# Redesigning a minibinder against a GINS family protein

We start with a helical minibinder of 77 residues, which sets two helices and their connecting loop against a largely helical surface. That surface belongs to a DNA replication complex GINS family protein from Nitrososphaerota, and our sequence may be just one domain of it. Every structure and binding effect here is a prediction, with no measurement behind it.

The target: MSQPNPINISFLHTFILQESENEAIQKLDPNFYESLSKYIGDLKNEEYDGVEEKIKNSLLSMVTDIASLLLKLRLEKAISTGSDQSTLLDEEKYILDSQKEMEERKGIILSGILSGKTKLLESTTKNQKPQDD

The starting binder: PTEEEILARVFDAAGRFFRKYKDIAPLLAKMIVKAALEEILREARSSGIKLDPEAFRAAYNRHLRKNPRMAERLRQQ

Predicted structure:
């Protein structure tokens, strides 16, 4: 299977700019994060000495910084704008499932506050104080 | 180690490294080499080695003139 845009630092640098300049979440291959993880792993496992090692570590640092920023930007777009999430990858959707759970819990606590409930945290569980319904 | 020795080692290592990673754009190759140089200079300073910035710049420019293939890869607009 051919990859039209192989993972390397040049692709990452171009893509992070594209992601930064656009409000919409930009399209990535579905296997992007697995390919990125392999690229980083291969770099970490390559052994060099002296100055070559420092050059490799400089590249590795640049790749990891871009990867972290890219994930952050895409998740921030998904959370803050309510943008079309059809371009999100499975790894990102996995993360956002936790965000939805957090918003649900926030809603429960806020509802309790605004309705004057005396016990707010027990409204987030089905059982109040040990085992009693 | 002298400014010339540091730069000769870096340019030689960069040549070997970017022969393997051929598709790295020239701007990125420069950023990669610059970051490695900064780390090397930081280590030299913490070891008490004093490097003259003007001698360093002169050596850098001399190495670019002597290595046209590497100079083209490291040039930027």

The binder's first helix lies over target Val51 and Glu52, with its Phe17 among target Tyr48, Ile55, Lys56 and Leu59. The loop reaches target Ile9, Ser10 and Glu46, and the second helix runs past target Met62, Ser58 and Lys54. Each round makes swaps in the baseline, the best binder so far.

1. We swap Arg9 to Glu and Ala25 to Lys. Arg9 only grazes target Val51, while Ala25 makes a backbone hydrogen bond with target Ser10. The modelled interaction gets stronger, and this becomes the baseline. Glu9 now rests on Val51. Lys25 keeps the backbone bond, packs against Ser10 and hydrogen-bonds to target Thr14. Its longer reach may help, though we cannot divide the credit between the swaps.

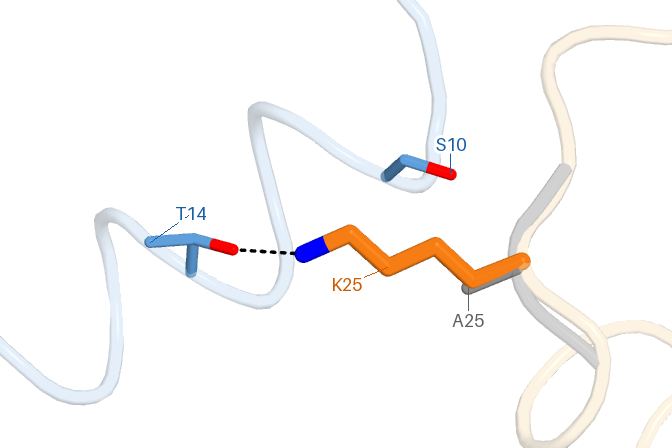
Ala25 to Lys beside target Ser10 and Thr14, with the old side chain gray, the new one orange and target residues blue. These views use one predicted model apiece and draw its polar contacts as dashes; the text follows the consensus of the predictions, so the two can differ.

2. Next come Phe18 to Val and Ile24 to Val. Phe18 brushes target Ile55, and Ile24 sits against target Ile9. Predicted affinity decreases sharply, and the baseline stands. The variant has no reliable placement on the target. Both swaps remove hydrophobic bulk, which could loosen the interface or the binder's own core.

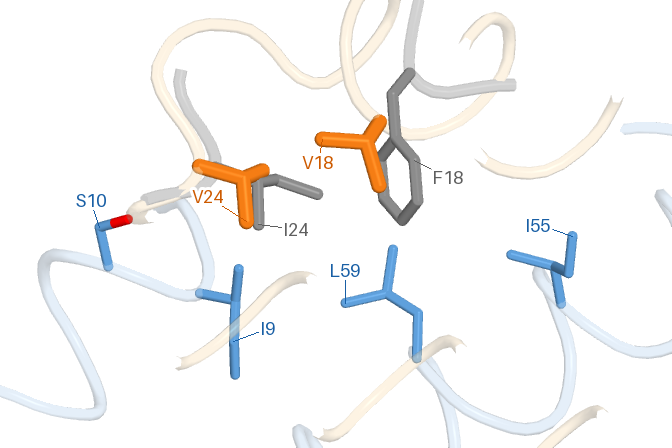
Ile24 to Val and Phe18 to Val, with target Ile9, Ser10, Ile55 and Leu59.

3. This round takes Val10 to Ala, Tyr21 to Leu, Ile24 to Pro and Lys25 to Ser. Val10 contacts target Val51, Tyr21 lies on target Leu43 and hydrogen-bonds to Glu46, Ile24 meets target Ile9, and Lys25 holds target Ser10 and Thr14. The set is predicted to be very harmful, so we drop it. No convincing complex emerges. Shorter side chains may give up packing, and proline may distort the loop.

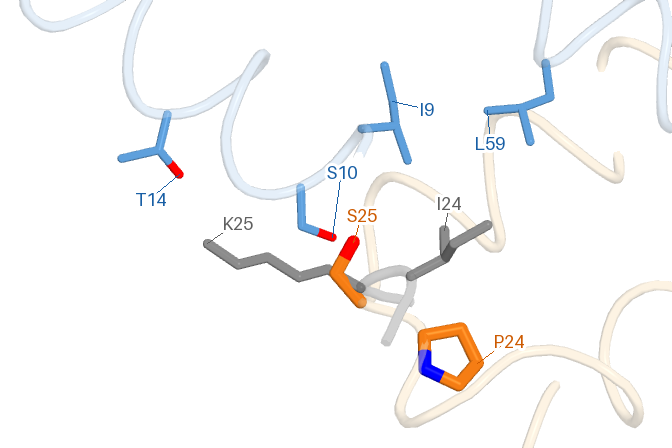
Lys25 to Ser and Ile24 to Pro, overlaid on the earlier pose, with target Ile9, Ser10, Thr14 and Leu59.

4. We change Asp23 to Asn and Ile32 to Val. Asp23 has a backbone hydrogen bond to target Ser10. Ile32 has one to target Ser58 and packs against Leu59 and Met62. The modelled interaction gets weaker, and neither swap stays. Val32 keeps those partners and also leans on Ser58, but Asn23 hardly reaches Ser10. The lost loop bond is a plausible cause, although the smaller valine could contribute.

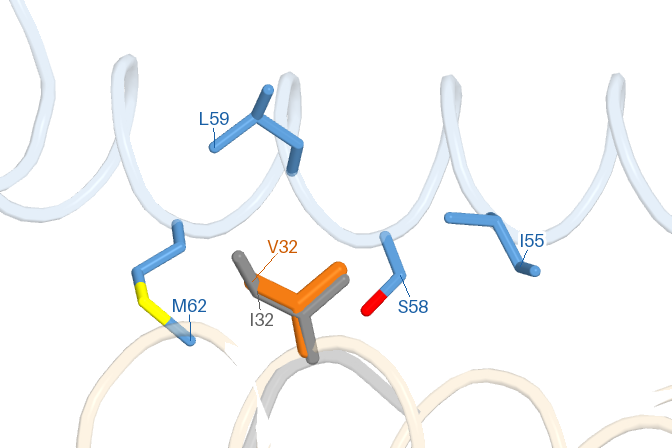
Ile32 to Val, with target Ile55, Ser58, Leu59 and Met62.

5. Now we try Ile40 to Trp and Glu43 to Arg. Ile40 nestles against target Val51 and Lys54, and Glu43 forms a salt bridge with that lysine. Predicted affinity decreases steeply, leaving the baseline in place. The binder's position becomes uncertain. Arginine would face a like charge, and tryptophan may be too large for the space.

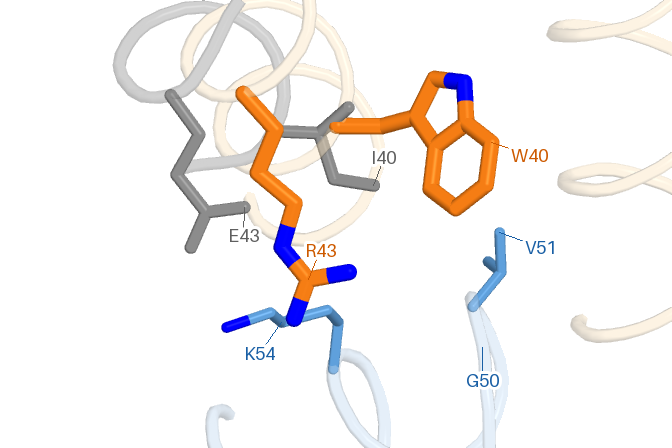
Ile40 to Trp and Glu43 to Arg, with target Gly50, Val51 and Lys54.

6. The swaps are Arg16 to Asp, Ile24 to Tyr, Ile32 to Arg and Glu43 to Trp. Arg16 and Glu43 form salt bridges with target Glu52 and Lys54, respectively. Ile24 covers target Ile9, and Ile32 contacts target Ser58, Leu59 and Met62. The modelled interaction gets far weaker, and we keep none of them. There is no trustworthy pose to inspect, but these swaps would remove both salt bridges and put a charge on a hydrophobic patch.

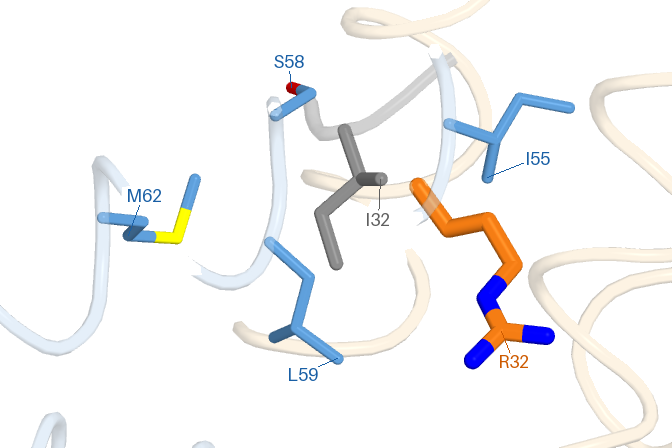
Ile32 to Arg, superimposed on the earlier pose, with target Ile55, Ser58, Leu59 and Met62.

7. We take Ala35 to Val and Glu39 to Trp. The old residues only skim target Ser58 and Lys54, respectively. The pair is predicted to be harmless but no real gain, so the baseline stays. Val35 packs on Ser58, and Trp39 spreads over target Asn57, Ser58 and Ser61. Elsewhere, binder Lys20 hydrogen-bonds to target Tyr48, and binder Ile32 settles against Ser58. Perhaps covering a polar surface with hydrophobic groups earns little.

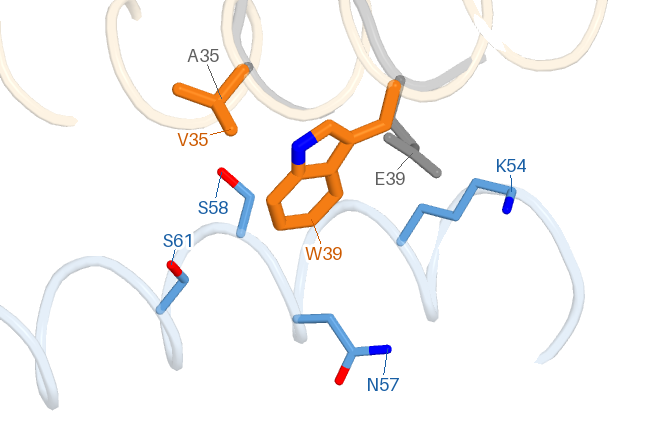
Glu39 to Trp and Ala35 to Val, with target Lys54, Asn57, Ser58 and Ser61.

8. Here we swap Lys20 to Met, Tyr21 to Leu, Leu28 to Arg and Glu39 to Gln. Lys20 and Glu39 lightly touch target Tyr48 and Lys54. Tyr21 engages target Leu43 and Glu46, while Leu28 sits among target Ile9, Ser10 and His13. Predicted affinity decreases greatly, and the variant is set aside. It finds no dependable pose. Leucine's side chain cannot hydrogen-bond to Glu46, and arginine may fit poorly where Leu28 packs.

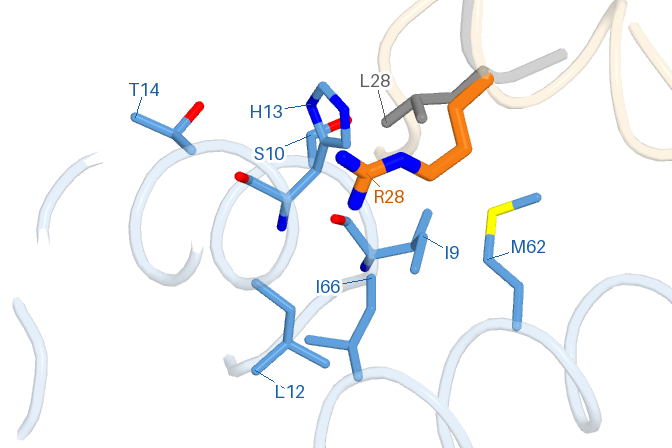
Leu28 to Arg, placed on the earlier pose, with target Ile9, Ser10, Leu12, His13, Thr14, Met62 and Ile66.

9. We turn Lys20 to Phe and Tyr21 to Glu. Lys20 lies at the edge of target Tyr48, and Tyr21 contacts target Leu43 and Glu46. This combination is predicted to be strongly harmful and goes no further. We cannot place the binder with confidence, but Glu21 would bring a negative charge toward Glu46, so repulsion is a reasonable suspect.

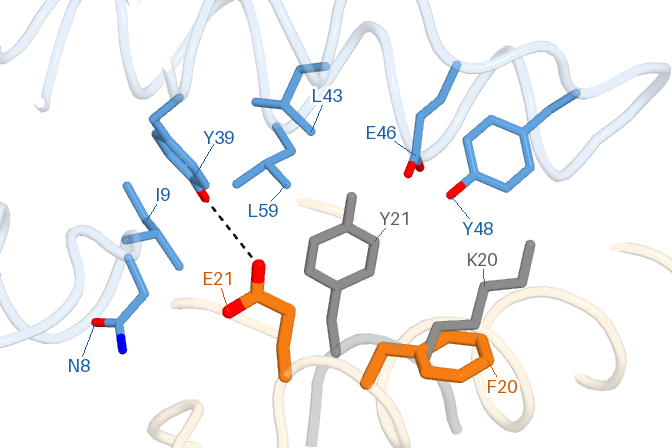
Tyr21 to Glu and Lys20 to Phe, with target Asn8, Ile9, Tyr39, Leu43, Glu46, Tyr48 and Leu59.

10. Next are Glu9 to Ala, Phe17 to Leu, Tyr21 to Leu and Ala36 to Ile. Glu9 rests on target Val51, and Phe17 fills the space among target Tyr48, Ile55, Lys56 and Leu59. Tyr21 meets target Leu43 and Glu46, and Ala36 faces target Lys54 and Ile55. The modelled interaction gets much weaker, so the baseline holds. The pose is unresolved. Losing both rings may leave gaps, while isoleucine may crowd a spot that fits alanine.

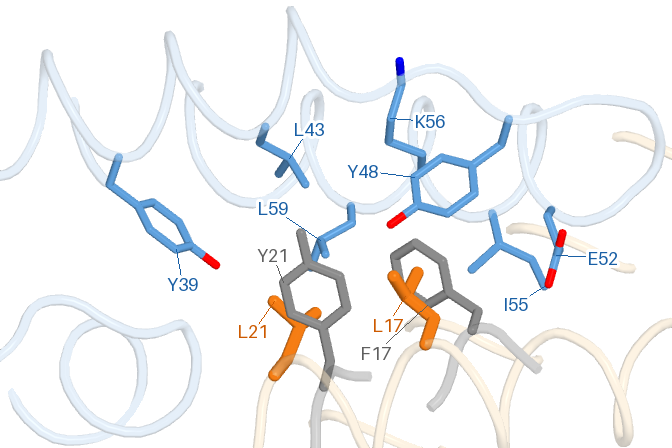
Phe17 to Leu and Tyr21 to Leu, with target Tyr39, Leu43, Tyr48, Glu52, Ile55, Lys56 and Leu59.

11. We swap Phe17 to Ile, Phe18 to Ala, Asp23 to Asn and Leu28 to Arg. Phe17 occupies that same pocket, and Phe18 grazes target Ile55. Asp23 bonds to target Ser10, and Leu28 contacts target Ile9, Ser10 and His13. A large decrease in predicted affinity rules this set out. Without a credible complex we can only infer that too much hydrophobic packing is lost.

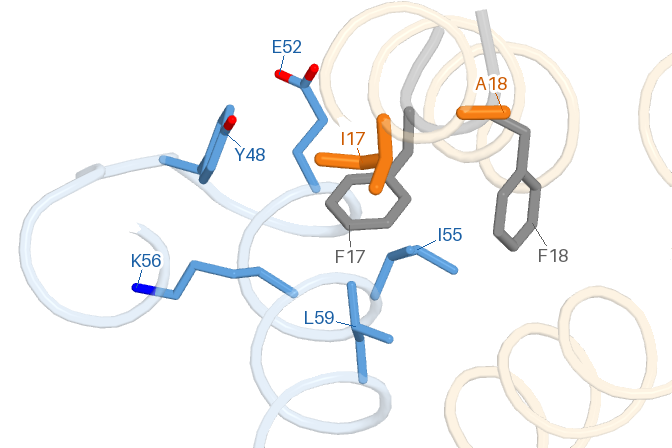
Phe17 to Ile and Phe18 to Ala, with target Tyr48, Glu52, Ile55, Lys56 and Leu59.

12. This time it is Leu7 to Met, Tyr21 to His, Met31 to Gln and Pro53 to Asp. Tyr21 contacts target Leu43 and Glu46, and Met31 lies on target Met62. Leu7 and Pro53 have no lasting target contact. Predicted affinity increases, and all of these swaps enter the baseline. His21 keeps the hydrogen bond to Glu46 but leaves Leu43. Gln31 only brushes target Ser58 and Met62, while Met7 and Asp53 stay clear of the target. Histidine seems an adequate partner for Glu46, but the contacts do not explain the gain.

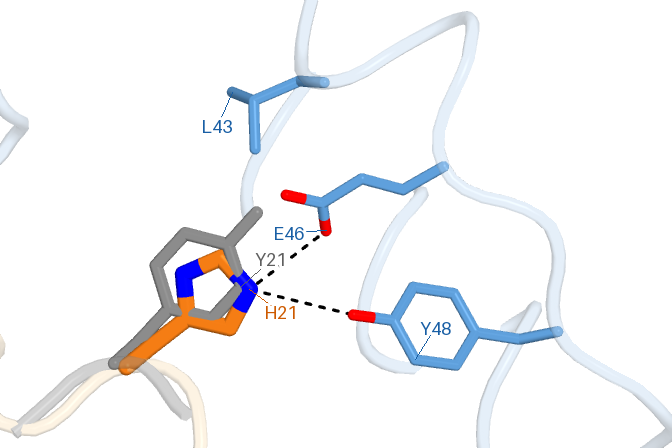
Tyr21 to His, with target Leu43, Glu46 and Tyr48.

13. We try Ala13 to Pro, His21 to Asn, Glu39 to Tyr and Glu43 to Asp. Ala13 sits on target Val51 and Glu52, His21 bonds to target Glu46, and Glu43 pairs with target Lys54. Glu39 now has no steady partner on the target. The swaps are predicted to be very harmful and are discarded. Pro13 keeps alanine's contacts but may strain the helix. Asn21 bonds to target Tyr48 instead, Tyr39 remains unengaged, and Asp43 appears too short for the salt bridge.

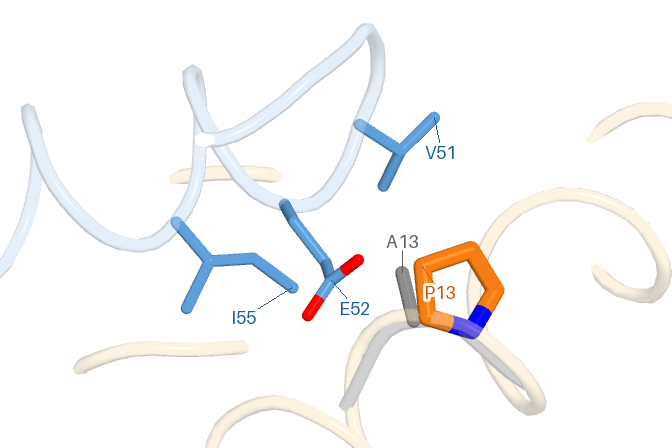
Ala13 to Pro, with target Val51, Glu52 and Ile55.

14. Now we take Lys20 to Arg and Leu41 to Val. Lys20 just reaches target Tyr48, and Leu41 makes no regular target contact. Predicted affinity is about unchanged, and so we keep the baseline. Arg20 packs against Tyr48, while Val41 stays off the interface. Arginine's flat end can suit an aromatic ring, but here the added contact seems worth little.

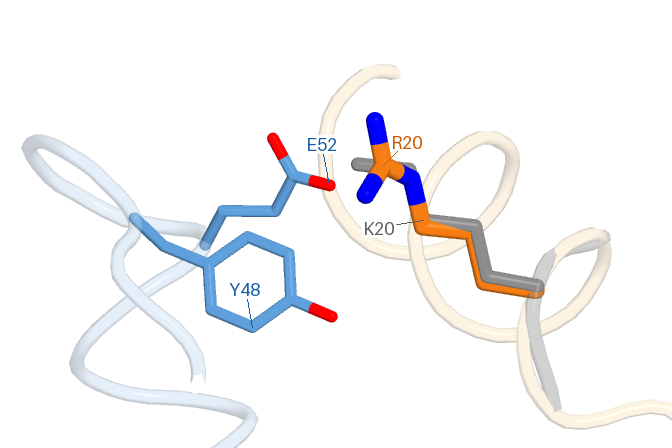
Lys20 to Arg, with target Tyr48 and Glu52.

15. We pair Lys20 to Arg with Asp52 to Thr. Lys20 again skims target Tyr48, and the binder's Asp52 sits in a loop with no steady target contact. The modelled interaction gets weaker, so neither is kept. Yet Arg20 packs on Tyr48 and forms a salt bridge with target Glu52. Binder Phe18, Ile24 and Ile32 also gain packing on target Ile55, Leu59 and Ser58, respectively. These contacts do not explain the loss. Given round 14, Thr52, still off the interface, may be unsettling the binder's loop.

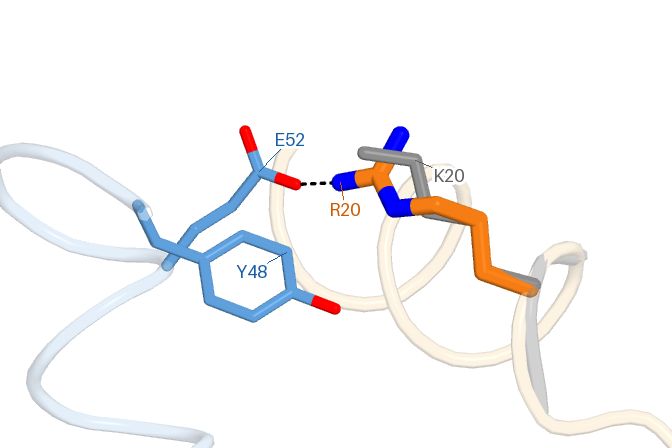
Lys20 to Arg in this variant, with target Tyr48 and Glu52.

16. We swap Glu9 to Gln, Arg16 to Thr, Phe17 to Tyr and Ile40 to Leu. Glu9 touches target Val51, Arg16 forms its salt bridge with target Glu52, Phe17 sits in its pocket, and Ile40 meets target Val51 and Lys54. Predicted affinity decreases substantially, and the baseline remains. Gln9 barely reaches Val51, and Thr16 touches Glu52 without the bridge. Tyr17 keeps the pocket, adding contact with Glu52 and a hydrogen bond to target Glu46. Leu40 keeps its partners, and binder Phe18, Lys20 and Ile32 gain packing. The lost charge pair, or the cost of burying a hydroxyl, may outweigh those additions.

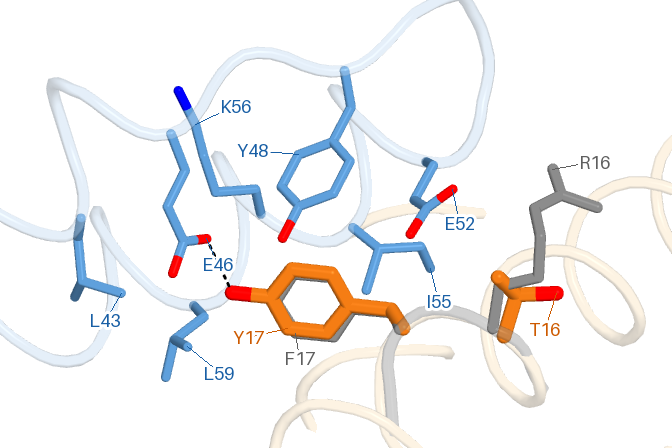
Phe17 to Tyr and Arg16 to Thr, with target Leu43, Glu46, Tyr48, Glu52, Ile55, Lys56 and Leu59.

The best design is the one from round 12, carrying Met7, Glu9, His21, Lys25, Gln31 and Asp53. Its modelled interaction is far stronger than the starting binder's, and its interface is predicted with confidence.

The final binder: PTEEEIMAEVFDAAGRFFRKHKDIKPLLAKQIVKAALEEILREARSSGIKLDDEAFRAAYNRHLRKNPRMAERLRQQ

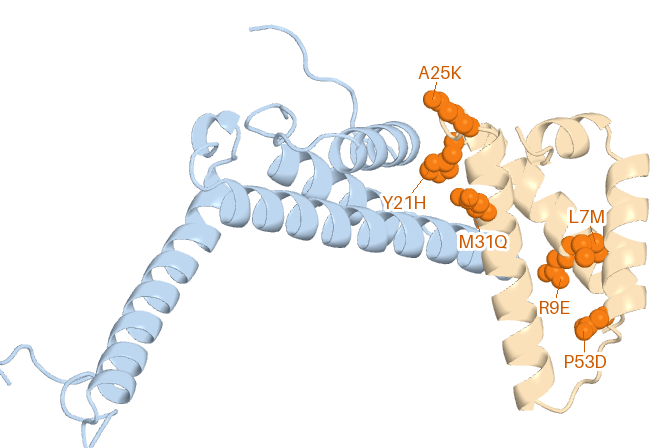
The whole final complex, with the target pale blue, the binder pale orange and side chains that differ from the start as orange spheres.

So what does this target want? Because the swaps come in groups, the lessons for single positions are inferences. The predictions favor a hydrophobic center: binder Phe17 among target Tyr48, Ile55, Lys56 and Leu59, binder Ile24 and Leu28 on target Ile9, and binder Ile32 on target Leu59 and Met62. Binder Glu9, Val10 and Ile40 cover target Val51, with small alanines at binder positions 13 and 36 where the helices come close.

Around that center, they favor matched polar partners: binder Arg16 for target Glu52, binder Glu43 for target Lys54, and a hydrogen-bonding ring such as binder His21 for target Glu46. In the binder's loop, Asp23 keeps its backbone bond to target Ser10, and Lys25 packs beside it.

The predictions argue against shrinking the binder's phenylalanines, placing charges on hydrophobic patches, breaking the salt bridges or putting proline in the first helix. Extra contacts at binder positions 20, 35 and 39 bring no predicted gain in the combinations tried.